Biochemist: The target is methylated-DNA--protein-cysteine methyltransferase from Acinetobacter, a DNA repair protein.

Target sequence: MQVPELFEMKVSSPVGNLRLIADDEALVAICWYDDCKTPYALHVYNHSDQHNILVQAKDELAQYFNHERQSFDVPTKFLFGTDFQKQVWRALCGIALGQTTSYGALATDIDRPKAVRAVATAIAHNPLSIIVPCHRVVGKQGDLRGFAGGLKNKQYLLDLEQV

Starting design, an 80-residue minibinder: DDDEFEFRLEELREAQKKDEFIFYINLYFFGEDALEDYRENKDPAAKEAAREALELAEESGFDDFEPFKELLKKIRKALQ

Backbone model:
Amino acid sequence: MQVPELFEMKVSSPVGNLRLIADDEALVAICWYDDCKTPYALHVYNHSDQHNILVQAKDELAQYFNHERQSFDVPTKFLFGTDFQKQVWRALCGIALGQTTSYGALATDIDRPKAVRAVATAIAHNPLSIIVPCHRVVGKQGDLRGFAGGLKNKQYLLDLEQV
Amino acid sequence: DDDEFEFRLEELREAQKKDEFIFYINLYFFGEDALEDYRENKDPAAKEAAREALELAEESGFDDFEPFKELLKKIRKALQ
Repeated sequence: MQVPELFEMKVSSPVGNLRLIADDEALVAICWYDDCKTPYALHVYNHSDQHNILVQAKDELAQYFNHERQSFDVPTKFLFGTDFQKQVWRALCGIALGQTTSYGALATDIDRPKAVRAVATAIAHNPLSIIVPCHRVVGKQGDLRGFAGGLKNKQYLLDLEQV
Repeated sequence: DDDEFEFRLEELREAQKKDEFIFYINLYFFGEDALEDYRENKDPAAKEAAREALELAEESGFDDFEPFKELLKKIRKALQ
């Protein structure tokens, strides 16, 4: 098995140290630097402080955290998703900043109303935290359920987006 | 939602035909999820999924990659 040539950068943020991963064309992952357990993050990639995509992502994240930006322009791609996972992650991108939805509602939106657990699993495996806004999916009662960065950070992001 | 692992296994086999890296990533997720579910609930479906993940990883030679090796070690222990 051949691992793709990817580049990475460590970025400080209000929700902890983030690990950004890109290929030559697009950002392919954001996860938590010290506790990233996704399989693509278990490989060591080429560190670069000057890679154009990584620099753009870093700057846009800083703007987002400073209320200077509500959406992201950095190119992204789903390098390693199944067709179903990509369907779910694209649906996440439709949730506007400052809004939330439920796991059941998202499943209905993709015409899979009986697949709520499969949808929740796909959400948990979102490779592009923050930019693909899985934090905007909550339980029917408003309960947070889960988040790759932890529930404290999920609440932080939701609170940030209310202002 | 009783056949979530079966659905994911089908997607995994399709990924295997298309892209070895997509297959590797998603086999890891599949195995990890099955292991966690089996440890928590002793669900027979999760046990079977974990066994399938182990077999697929070994057939594919992924047991030589360090993070995958550690996952497979945990799966073998859990299935004893």

What is the site like?

Structural biologist: It spans the target's N-terminus, exposed hydrophobic residues such as Pro39, Tyr40, Phe80 and Phe84, and polar ones including Thr82, Gln85, Arg117 and His125. The binder meets it mainly with its first two helices. All structures and outcomes here are computed, with each change judged from a predicted interface rather than measured.

Biochemist: Rank the binder variant with Glu4Tyr and Asn26Val against the start. Which is predicted to bind more strongly?

Structural biologist: The variant, which becomes the incumbent, our best design so far. In helix 1, Tyr4 keeps the glutamate's hydrogen bond to target Thr121 and its contacts with Arg117 and Ala118, and adds packing on Thr121. In helix 2, Val26 gives up hydrogen bonds to target Gln85 and the Phe80 backbone but still rests on Thr82. Binder Phe7 also gains contacts. Added nonpolar packing may outweigh the lost bonds, though neither change is isolated.

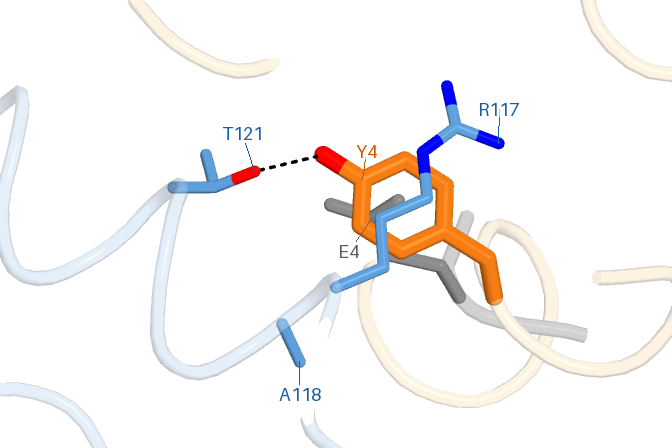
Glu4Tyr beside target Arg117, Ala118 and Thr121, with the old side chain gray, the new one orange and target residues blue. Each close-up shows one of several predicted models, with close polar atoms joined by dashes; only those that persist from model to model count as bonds in the text.

Biochemist: Will Phe21Leu with Ile25Val let the binder engage the target more strongly in the model?

Structural biologist: Yes, more strongly, so both are carried forward. In helix 2, Leu21 trades the ring's contacts with target Val3 and Pro4 for Met1, keeping Leu79. Val25 touches Pro39, Tyr40 and Phe80, as isoleucine does. Smaller hydrophobic side chains may let the helix settle more comfortably.

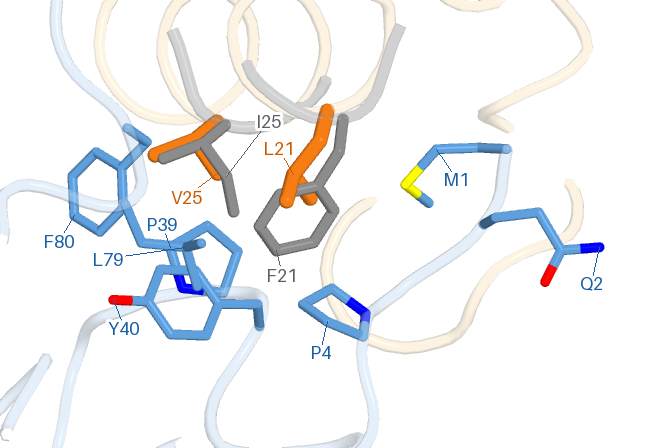
Phe21Leu and Ile25Val near target Met1, Pro4, Pro39, Tyr40, Leu79 and Phe80.

Biochemist: Tell me whether Glu11Trp with Leu21Asn improves predicted affinity.

Structural biologist: No, it drops sharply, and the model cannot place the binder reliably. In the incumbent, Glu11 on helix 1 hydrogen-bonds to target Thr82. Tryptophan replaces that acceptor with a bulky ring, while asparagine brings a polar group to Leu21's hydrophobic contact. Either could be responsible.

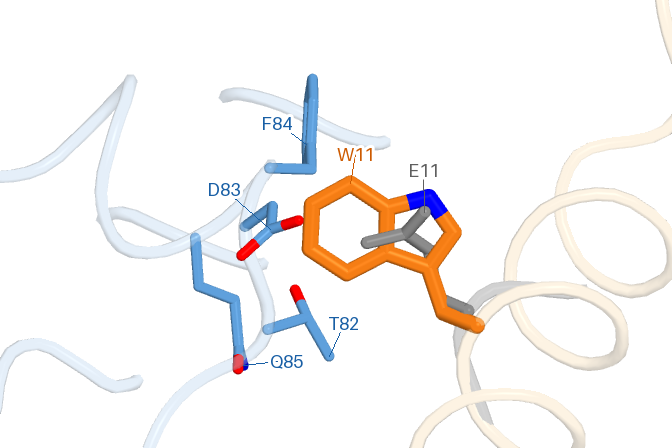
Glu11Trp, laid onto the earlier design's pose, near target Thr82, Asp83, Phe84 and Gln85.

Biochemist: How does Asp1Ser with Tyr28Gln rank against the incumbent?

Structural biologist: The incumbent is predicted to bind more strongly. Asp1, at the binder's tip, only grazes target Arg117, and serine makes no lasting contact. In helix 2, Gln28 leaves the tyrosine's place on target Pro39 for Tyr40, hydrogen-bonding to its backbone. Binder Tyr24 and Pro67 lose Pro39 too. Aromatic rings pack well against proline, and the new contacts may not make up for that loss.

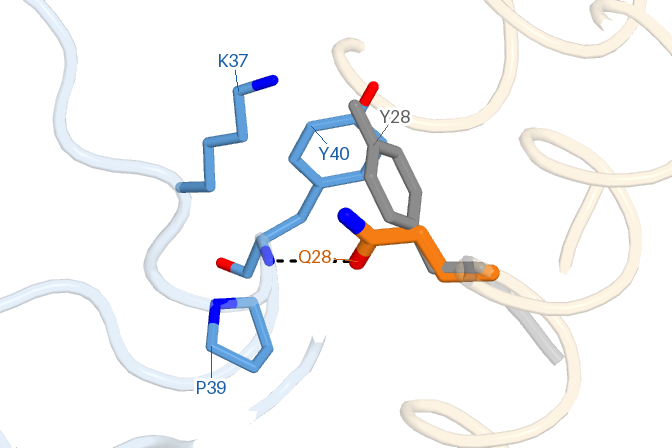
Tyr28Gln near target Lys37, Pro39 and Tyr40.

Biochemist: Will Glu11Met, Glu20Tyr, Val25Ile and Asp37Ser strengthen the modelled interaction?

Structural biologist: No, it looks far weaker, with no dependable docking. Three binder acids go at once: Glu11, which bonds to target Thr82, Glu20, which bonds to the Met1 backbone, and Asp37, which forms a salt bridge with Arg117. I suspect these more than Ile25, which the starting design accommodates.

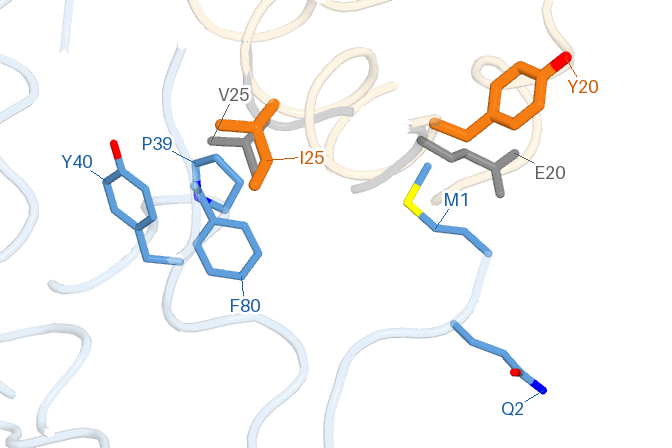
Val25Ile and Glu20Tyr near target Met1, Gln2, Pro39, Tyr40 and Phe80.

Biochemist: Does predicted affinity improve with Glu11Gln, Leu21Pro, Tyr28Trp and Asp33Ile?

Structural biologist: No, it falls steeply, and no convincing complex emerges. Glutamine removes Glu11's charge, proline may distort helix 2, and tryptophan enlarges the ring facing target Pro39. Isoleucine cannot replace Asp33's hydrogen bond to target His125. The effects cannot be separated.

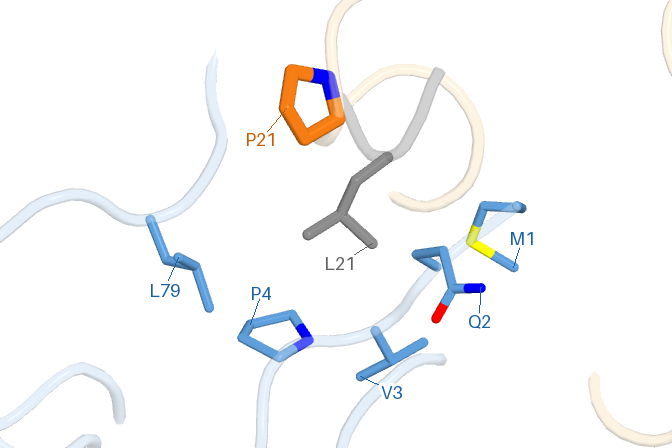
Leu21Pro, laid onto the earlier design's pose, near target Met1, Val3, Pro4 and Leu79.

Biochemist: Rank Tyr4Ala, Glu11Phe, Val25Ile and Asp33Ser together against the incumbent.

Structural biologist: The incumbent is far ahead in predicted binding, and the variant has no trustworthy placement. Alanine removes the ring lying on target Arg117, Ala118 and Thr121. Phenylalanine cannot hydrogen-bond to Thr82, and serine may be too short to reach His125. Several probable anchors disappear together, so this says little about Ile25.

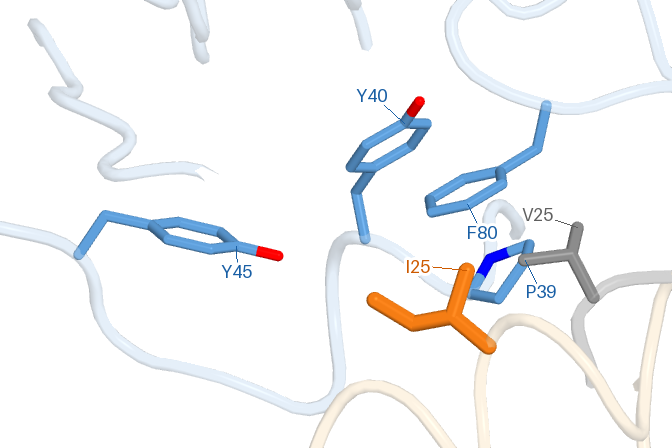
Val25Ile near target Pro39, Tyr40, Tyr45 and Phe80.

Biochemist: Will Lys18Asn, Leu21Glu, Ile22Trp and Val25Thr give stronger predicted engagement?

Structural biologist: No, much weaker. Asn18, in helix 1, loses the lysine's salt bridge to target Asp83. Glu21 leaves Met1 and Leu79 and merely brushes Pro4, while Thr25 loses Tyr40. Trp22 reaches beyond Phe80 to Pro4, Tyr40 and Leu79, but the wider contact does not rescue the variant. Polar groups at 21 and 25 probably suit this greasy surface poorly.

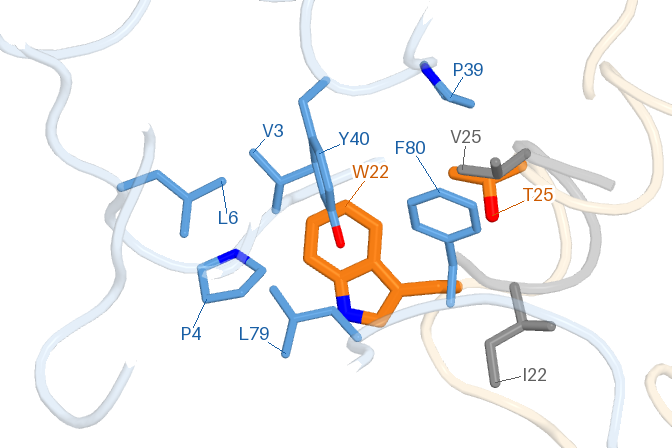
Ile22Trp and Val25Thr near target Pro4, Pro39, Tyr40, Leu79 and Phe80.

Biochemist: Tell me whether Tyr4Arg, Phe5Tyr, Leu21Lys and Val25Ala raise computed affinity.

Structural biologist: No, it drops a long way, and the binder's position becomes uncertain. Arg4 would put positive charge beside target Arg117, Lys21 would bring charge to Met1 and Leu79, and Ala25 would offer less surface to Pro39 and Phe80. Binder Phe5, in helix 1, hardly reaches Arg117, making its change the least likely cause.

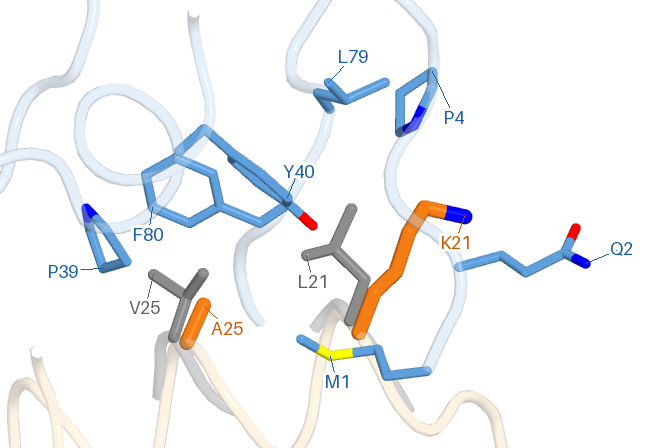
Leu21Lys and Val25Ala near target Met1, Pro39, Tyr40, Leu79 and Phe80.

Biochemist: Which is expected to bind more strongly, the incumbent or a variant with Phe5Leu and Glu11Arg?

Structural biologist: The incumbent, by a wide margin, as the variant finds no credible binding mode. With position 5 so peripheral, suspicion falls on Arg11, which reverses the charge and replaces the acceptor facing target Thr82. Every Glu11 replacement so far accompanies such a collapse, although none comes alone.

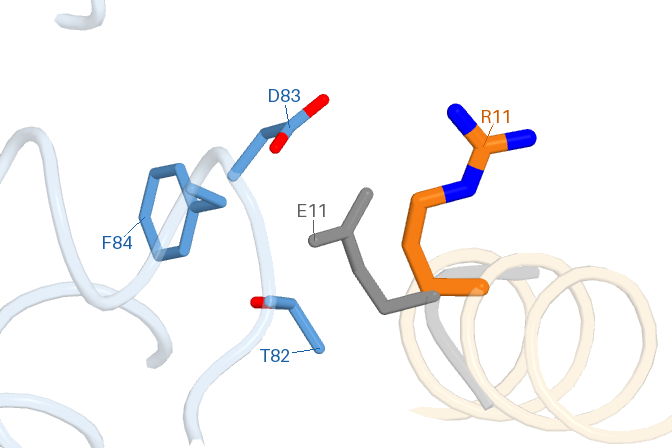
Glu11Arg, laid onto the earlier design's pose, near target Thr82, Asp83 and Phe84.

Biochemist: Will Val26Thr with Pro67Tyr make the modelled binding stronger?

Structural biologist: No, it is about as strong, so the incumbent stays. Threonine resembles valine in shape and keeps the contact with target Thr82. In helix 4, Tyr67 exchanges the proline's packing on target Pro39 and Leu42 for a hydrogen bond to the Lys37 backbone. Both positions seem to have some latitude, unless the effects cancel.

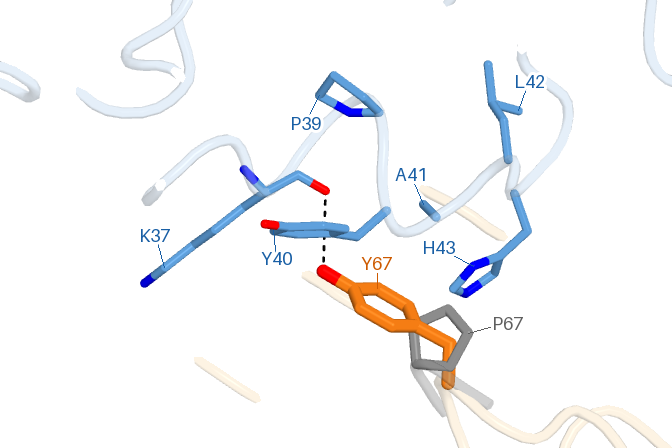
Pro67Tyr near target Lys37, Pro39 and Leu42.

Biochemist: Do Val25Leu and Tyr28Val improve predicted affinity?

Structural biologist: No, it declines greatly, and the model settles on no reliable arrangement. Both original residues touch target Pro39. Leucine branches farther out than valine and may fit badly there, while Val28 lacks the tyrosine's reach and flat face. Being hydrophobic is apparently not enough.

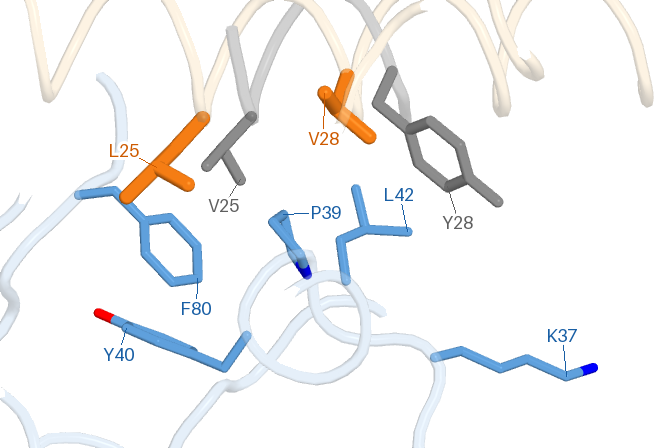
Val25Leu and Tyr28Val near target Pro39, Tyr40, Leu42 and Phe80.

Biochemist: Rank Phe5Glu with Tyr24Thr against the incumbent.

Structural biologist: The incumbent appears far stronger, and the variant's docking is unresolved. Tyr24, in helix 2, spans target Met1 and Pro39, which threonine is probably too short to do. That seems the likelier cause, though Glu5 could also disturb the binder's own fold.

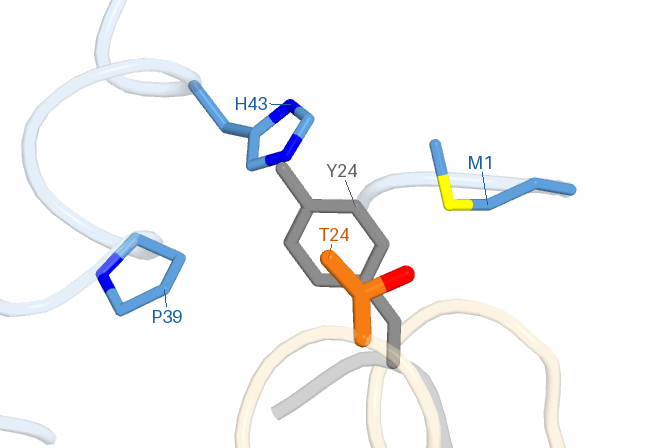
Tyr24Thr near target Met1, Pro39 and His43.

Biochemist: Will Phe5Trp with Arg8Gly strengthen predicted engagement?

Structural biologist: No, it is about the same, and neither change is kept. Trp5 skims target Arg117 just as phenylalanine does. Gly8 loses the arginine's faint contact with Thr121, while binder Asp1 gains contacts with target Ala115 and Arg117. Positions 5 and 8 seem to contribute little directly.

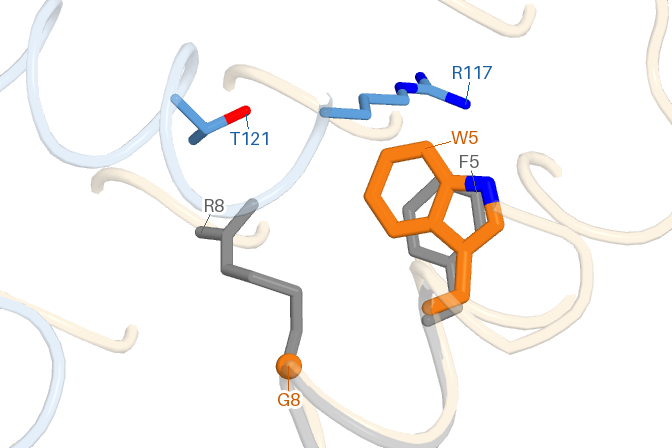
Phe5Trp and Arg8Gly near target Arg117 and Thr121.

Biochemist: Tell me whether Phe5Tyr, Glu20Pro, Ile22Val and Phe29Gln improve predicted affinity.

Structural biologist: Yes, it improves, and this variant becomes the incumbent. In helix 2, Gln29 gives up the ring's packing on target Thr38 and Pro39, keeps His125 and gains a hydrogen bond to Gln85. Val22 retains Phe80 and adds Gly81. Pro20 loses the bond to the Met1 backbone, and Tyr5 stays peripheral. The new polar pairing and closer fit are plausible reasons, but no single change can take the credit.

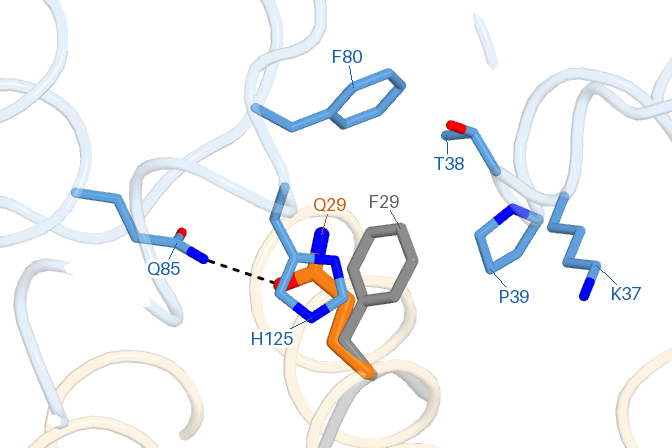
Phe29Gln near target Thr38, Pro39, Gln85 and His125.

Biochemist: Which design is best overall?

Structural biologist: That last variant, predicted to bind far better than the start, with a confidently modelled interface. It carries Glu4Tyr, Phe5Tyr, Glu20Pro, Phe21Leu, Ile22Val, Ile25Val, Asn26Val and Phe29Gln.

Final sequence: DDDYYEFRLEELREAQKKDPLVFYVVLYQFGEDALEDYRENKDPAAKEAAREALELAEESGFDDFEPFKELLKKIRKALQ

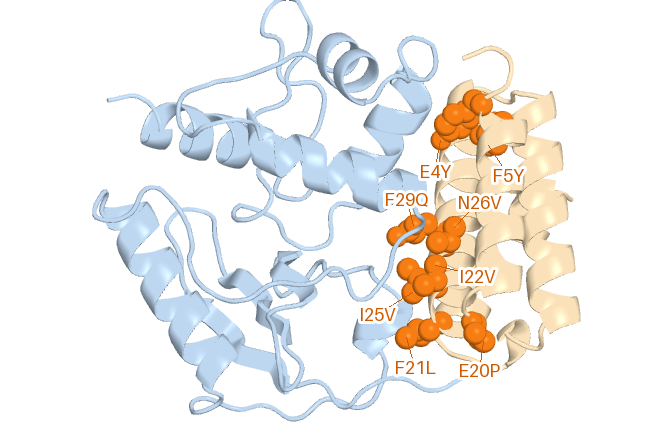
The whole final complex, with the target pale blue, the binder pale orange and side chains that differ from the start as orange spheres.

Biochemist: What does this target want from a binder?

Structural biologist: The predictions favor compact hydrophobic side chains on helix 2: Leu21 against target Met1, Val22 and Val25 against Phe80, and valine or threonine at 26 against Thr82. Beside them, aromatic Tyr24 and Tyr28 cover target Pro39, while Tyr4 on helix 1 lies along Arg117, Ala118 and Thr121.

They also favor matched polar partners, pairing binder Glu11 with Thr82, Lys18 with Asp83, Gln29 with Gln85, Asp33 with His125 and Asp37 with Arg117. Positions 5, 8 and 67 look more adaptable.

They argue against replacing Glu11, putting polar residues at 21 or 25, or shrinking the tyrosines at 4, 24 and 28. Since the changes always come in groups, each preference remains an inference.